Reading mutations in a nanobody against a bacterial DUF4258 protein

How does a binder grip a surface made largely of charged and polar side chains, which are already well served by water? This site on a bacterial DUF4258 domain-containing protein poses that problem: it combines helices rich in aspartate and glutamate with a short strand and a few hydrophobic residues. The binder is a 119-residue nanobody. All structures and binding outcomes here are computed, and none has been measured.

Target sequence: MPLREIQRLVNHGRYRYSQKVEDFIMDGYFDEDDLEHCILSAQRIYKRERDELGYAIHGMKYVILGRDTHGRPFYTVGKMLRSQHGRLYFFITAHQASRP

Starting nanobody: QWQLVESGGGLVQAGGSLRLSCTASGFTLSLNSNGWYRQTAGNEREWVAFIFAKGVTYYADSVKGRFTISRDNAKNTVYLQMNSLKPEDTAVYYCATKRREIFGRDIYWGQGTPVTVSS

Numbering is sequential along each chain and follows no antibody scheme. Every mutation is in the nanobody, and each variant is compared with the reference, the best design up to that point.

If you try A53K in CDR2, what outcome for binding do you anticipate? A predicted improvement. A53 offers only a backbone hydrogen bond to the target's D33. Lysine keeps that bond, rests against D33 and forms a salt bridge with the target's D31. A long, positive side chain probably suits this acidic patch, and A53K is carried forward.

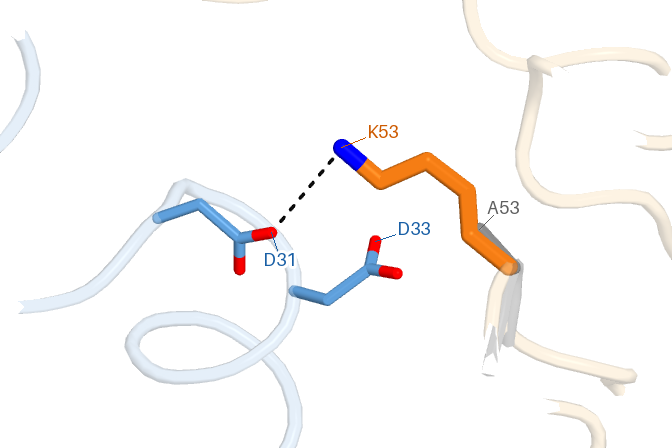
A53K beside target residues D31 and D33, with the old side chain in gray, the new one in orange and the target's residues in blue. Here and below, any dashes link polar atoms that lie close in one sampled model; the text follows the consensus of the predictions, so the two can differ.

Can you tell whether R105H, in CDR3, improves affinity? No, predicted affinity drops sharply. R105 forms salt bridges with the target's D33 and E36 and lies against its Y15 and E32. With histidine, no reliable bound structure emerges. The shorter, mostly neutral ring may surrender the charge pairs without a good fit in return.

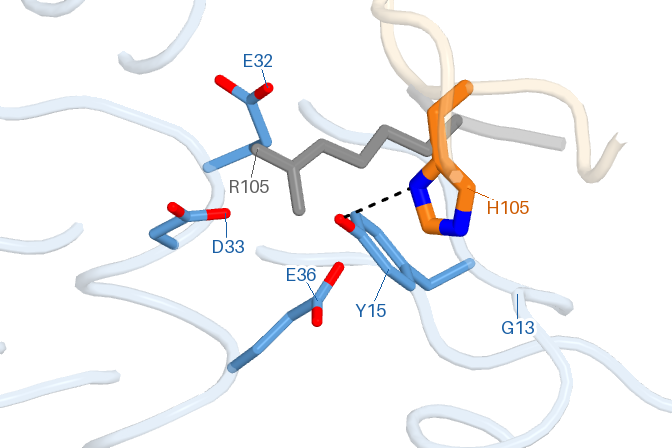
R105H with target residues G13, Y15, E32, D33 and E36.

Would you classify F103I, in CDR3, as affinity-enhancing, affinity-reducing or neutral? Strongly affinity-reducing, by prediction. F103 makes a backbone-to-backbone hydrogen bond with the target's Y17 and nestles against its Y17, Q19 and E22. The variant cannot be placed on the target with confidence. Isoleucine is also hydrophobic, so the ring's flat shape may be what matters.

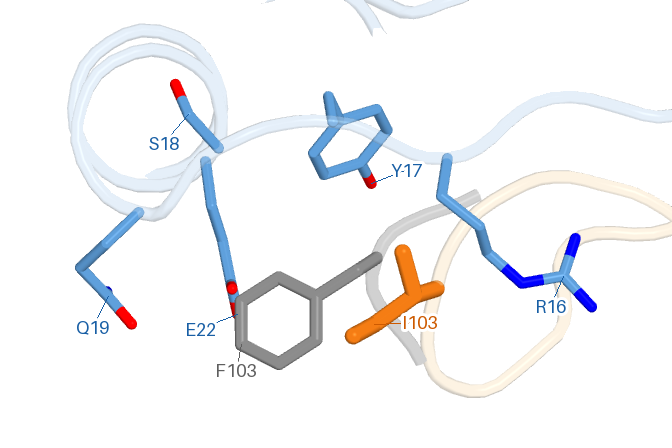
F103I with target residues R16, Y17, S18, Q19 and E22.

Do K53Y and F103S together reduce how well the binder holds the target? Yes, the computed hold is greatly reduced. The pair removes both the charge that meets the target's D31 and the ring beside its Y17, and the binding arrangement becomes uncertain. Either mutation could be responsible.

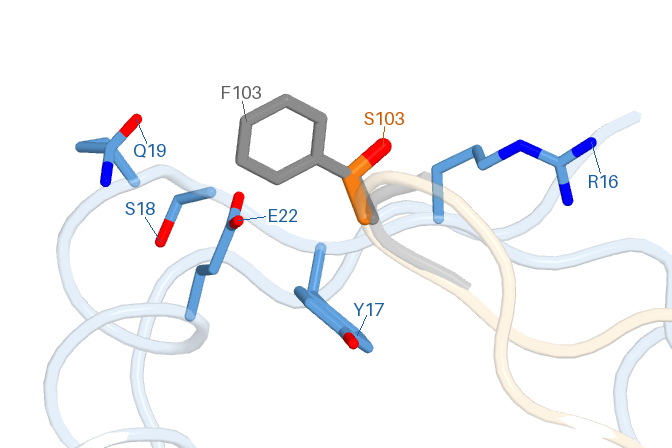
F103S with target residues R16, Y17, S18, Q19 and E22.

What do you anticipate for binding with R105V? A large predicted improvement. Valine gives up the salt bridges to the target's D33 and E36, but keeps the packing against Y15 and E32 and the backbone hydrogen bond to R16, and adds contact with G13. Meanwhile the binder's K53 gains salt bridges to the target's E32 and D33, and its F52 meets the target's T69, although the binder's S33 and I107 lose contacts. A compact residue may fit beside the strand while leaving the acids to K53. This variant becomes the reference.

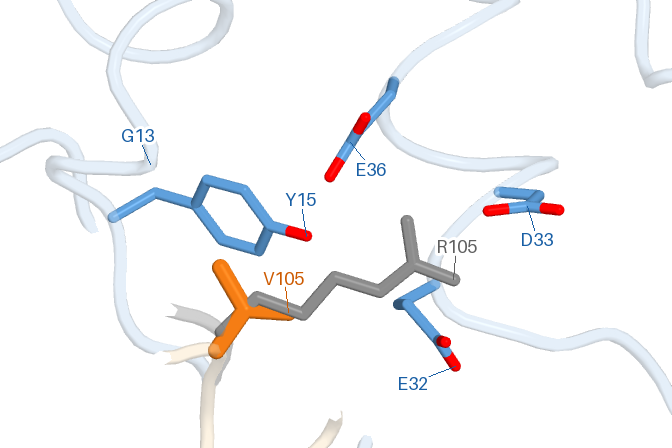
R105V with target residues G13, Y15, E32, D33 and E36.

Does Y58F, in CDR2, improve affinity? No, predicted affinity is about steady. The ring still lies against the target's L40 and S41, but the hydrogen bond to the L40 backbone disappears, as does the contact between the binder's W47 and L40. The hydroxyl seems to add little, perhaps because water can replace it. The reference keeps Y58.

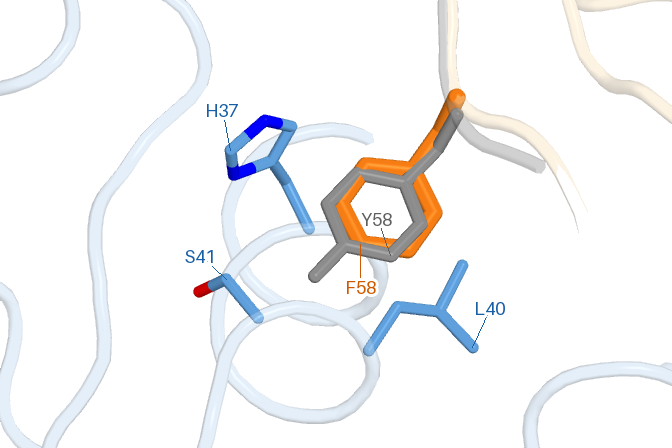
Y58F with target residues H37, L40 and S41.

Is F52S, in CDR2, affinity-enhancing, affinity-reducing or neutral? It is predicted to be strongly affinity-reducing. F52 spreads across the target's D33, E36, H37, L40 and T69, whereas serine reaches only D33. The binder's W47 and Y58 also lose touch with the target's L40, though Y58 picks up its H37. The large ring likely fills this space and supports its neighbors.

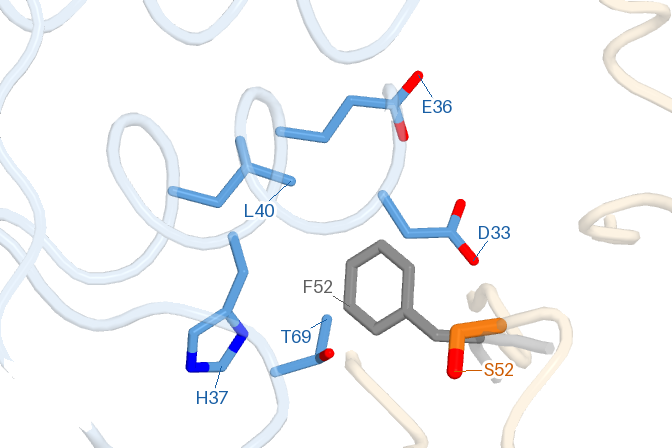
F52S with target residues D33, E36, H37, L40 and T69.

Does G104I, in CDR3, loosen the binder's hold? Yes, the modelled hold is far weaker. G104 only grazes the target's Y15, R16 and Y17, and the isoleucine variant has no dependable placement. There may be no room for a side chain against this strand, or the loop may need backbone angles that glycine adopts most easily.

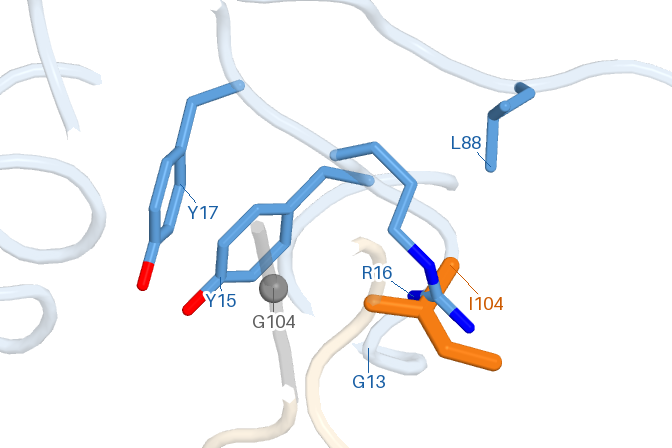
G104I, laid onto the earlier design's pose, with target residues G13, Y15, R16, Y17 and L88.

If you try R100G in CDR3, what happens to binding? A predicted decline. R100 forms salt bridges with the target's E22 and E32, while glycine scarcely reaches E32. The lost charge pairing is the likely cost, and a floppier loop may add to it.

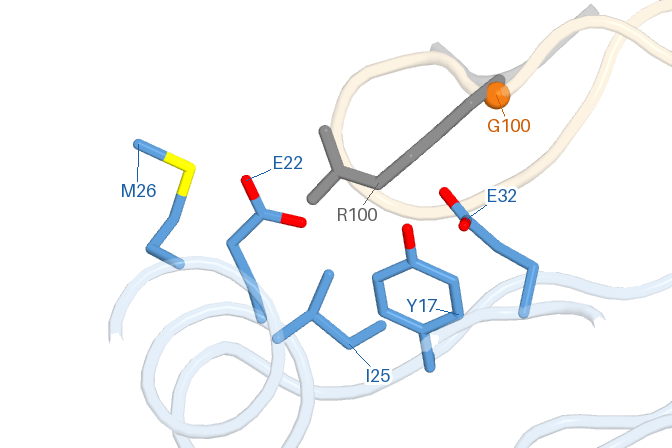
R100G with target residues Y17, E22, I25, M26 and E32.

Does combining K53N with F103L improve affinity? No, computed affinity falls steeply. Asparagine lacks the charge that pairs K53 with the target's D31, E32 and D33, and leucine lacks the ring that F103 sets beside its S18, Q19 and E22. No trustworthy complex results, and the effects of the two mutations cannot be separated.

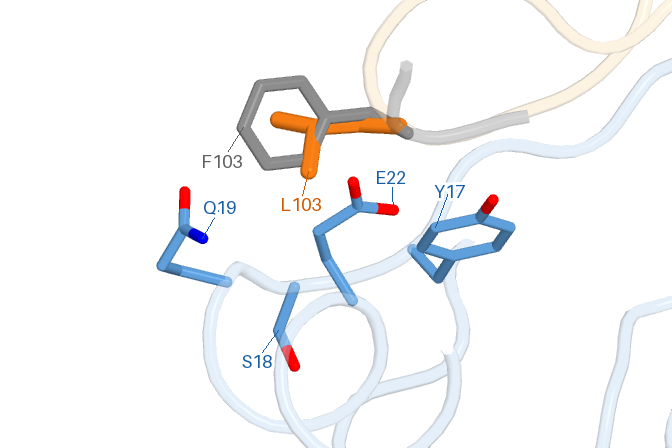
F103L with target residues Y17, S18, Q19 and E22.

How would you classify F103D: affinity-enhancing, affinity-reducing or neutral? Affinity-reducing, in the prediction. Aspartate preserves the backbone bond to the target's Y17 and gains a salt bridge with its R16, but the packing against S18, Q19 and E22 goes. The binder's R100 also loses its bridge to the target's E22. The new charge pair appears to repay only part of the ring's contribution.

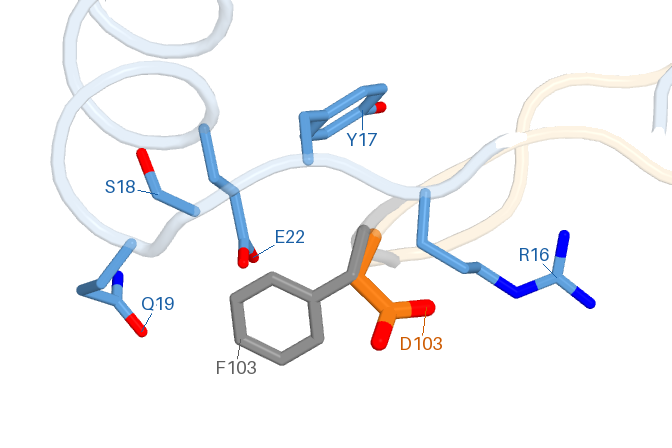
F103D with target residues R16, Y17, S18, Q19 and E22.

Does K53P reduce the binder's hold on the target? Yes, the predicted hold is much reduced. Proline has no charge for the target's D31, E32 and D33, and no backbone NH to donate a hydrogen bond. It may also distort CDR2, though with no convincing bound structure these explanations remain inferences.

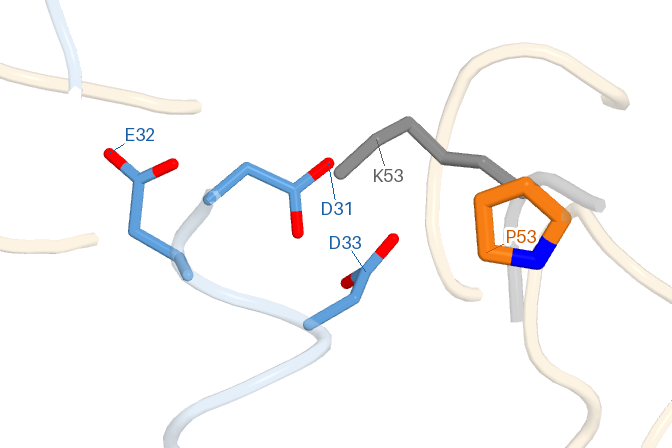
K53P with target residues D31, E32 and D33.

What outcome do you anticipate from Y58L together with F103Y? An improvement in predicted binding. L58 sits against the target's H37 and L40, giving up the contact with S41 and the hydrogen bond to L40. Y103 retains the backbone bond to the target's Y17 and the packing against Q19 and E22, and adds a hydrogen bond to Q19. Leucine plausibly suits a hydrophobic neighbor and tyrosine a polar setting, but neither can take the credit alone. Both enter the reference.

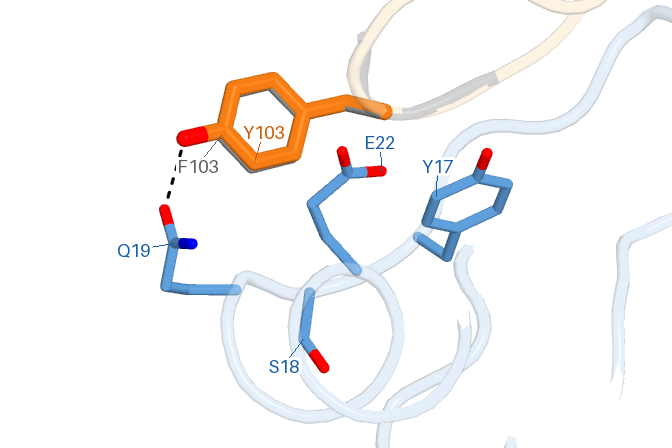
F103Y with target residues Y17, S18, Q19 and E22.

Can you say whether V105R improves affinity in this reference? No, predicted affinity drops a long way. Arginine recovers its salt bridges to the target's D33 and E36 but lacks valine's contact with G13 and backbone bond to R16. The binder's K53 loses its bridge to the target's E32, and its K98 loses hydrogen bonds to the target backbone at V10 and N11. Arginine's charge pairs seem to come at the expense of the surrounding fit.

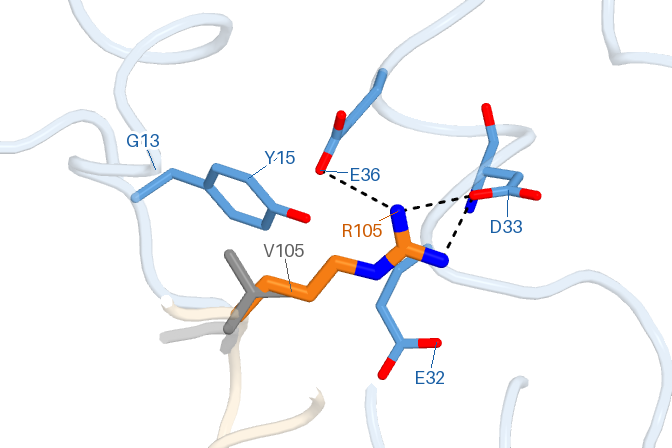
V105R with target residues G13, Y15, E32, D33 and E36.

Is I102T, in CDR3, best called affinity-enhancing, affinity-reducing or neutral? Neutral, as computed. I102 leans on the target's E22, whereas threonine makes no lasting contact, and the binder's E101 loses a backbone hydrogen bond to the target's Y17. These contacts apparently contribute little. The reference keeps I102.

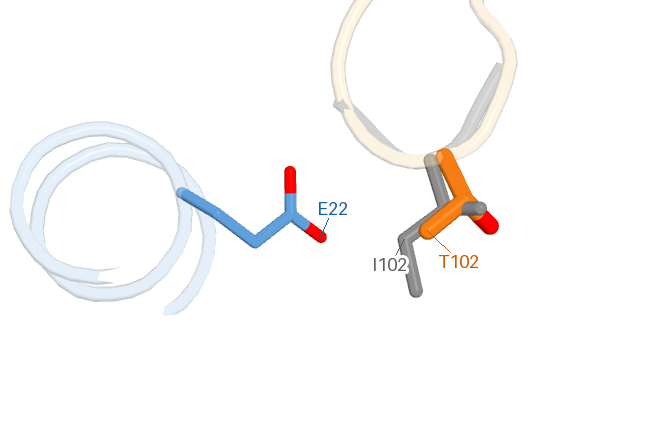
I102T with target residue E22.

Does V105H weaken the binder's hold? Yes, the modelled hold is far weaker. Histidine forms hydrogen bonds with the target's Y15 and E32, but loses the packing against G13 and E32 and the backbone bond to R16. As with arginine, the binder's K53 no longer bridges to the target's E32, which suggests that larger polar side chains at 105 disturb this network.

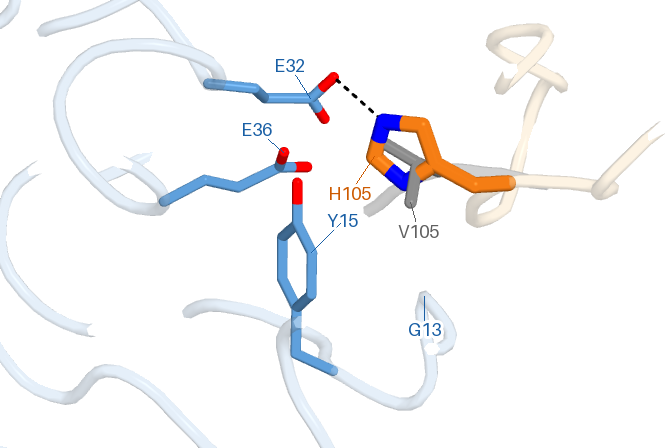
V105H with target residues G13, Y15, E32 and E36.

If you try K53Y on its own, what do you anticipate? A large decline in predicted binding. Tyrosine keeps the backbone hydrogen bond to the target's D33 but forfeits the salt bridges to D31, E32 and D33. The binder's F52, L58 and V105 lose contacts as well. Bulk appears to be no substitute for positive charge here.

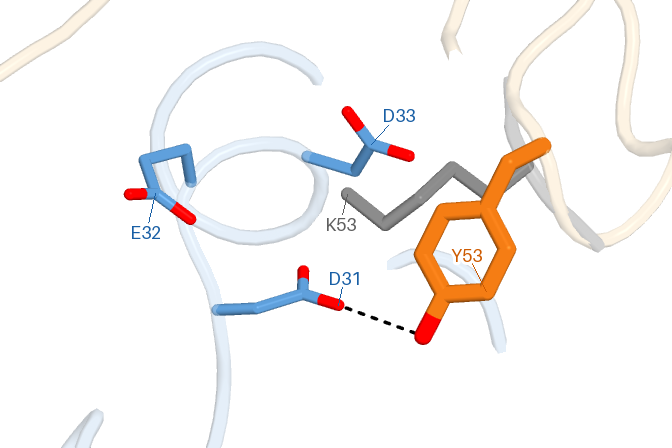
K53Y with target residues D31, E32 and D33.

The best design overall carries A53K, Y58L, F103Y and R105V. It is predicted to bind far better than the starting nanobody, and its interface is modelled with confidence.

Final nanobody: QWQLVESGGGLVQAGGSLRLSCTASGFTLSLNSNGWYRQTAGNEREWVAFIFKKGVTLYADSVKGRFTISRDNAKNTVYLQMNSLKPEDTAVYYCATKRREIYGVDIYWGQGTPVTVSS

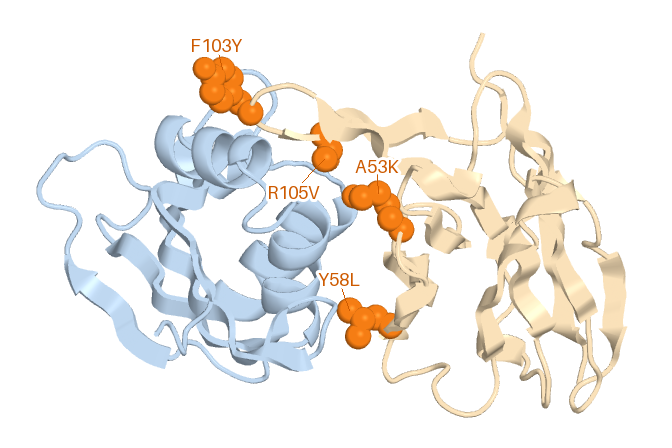
The whole final complex, with the target in pale blue, the binder in pale orange and the side chains that differ from the start as orange spheres.

Against this target, the predictions favor carefully placed positive charge: lysine at binder position 53 for the target's D31, E32 and D33, and arginine at 100 for its E22 and E32. They favor aromatic rings at 52, over the helix bearing the target's H37, and at 103, beside its Q19 and E22. Along the target's strand they favor small residues, with glycine at 104 and valine at 105. Binder position 58 accepts tyrosine, phenylalanine or, alongside Y103, leucine, and 102 tolerates threonine.

The predictions disfavor removing the charge at 53 or 100, removing the ring at 52 or 103, adding bulk at 104, and placing arginine or histidine at 105. Even on this acidic surface, a salt bridge is expected to help only when it leaves the neighboring interactions largely intact.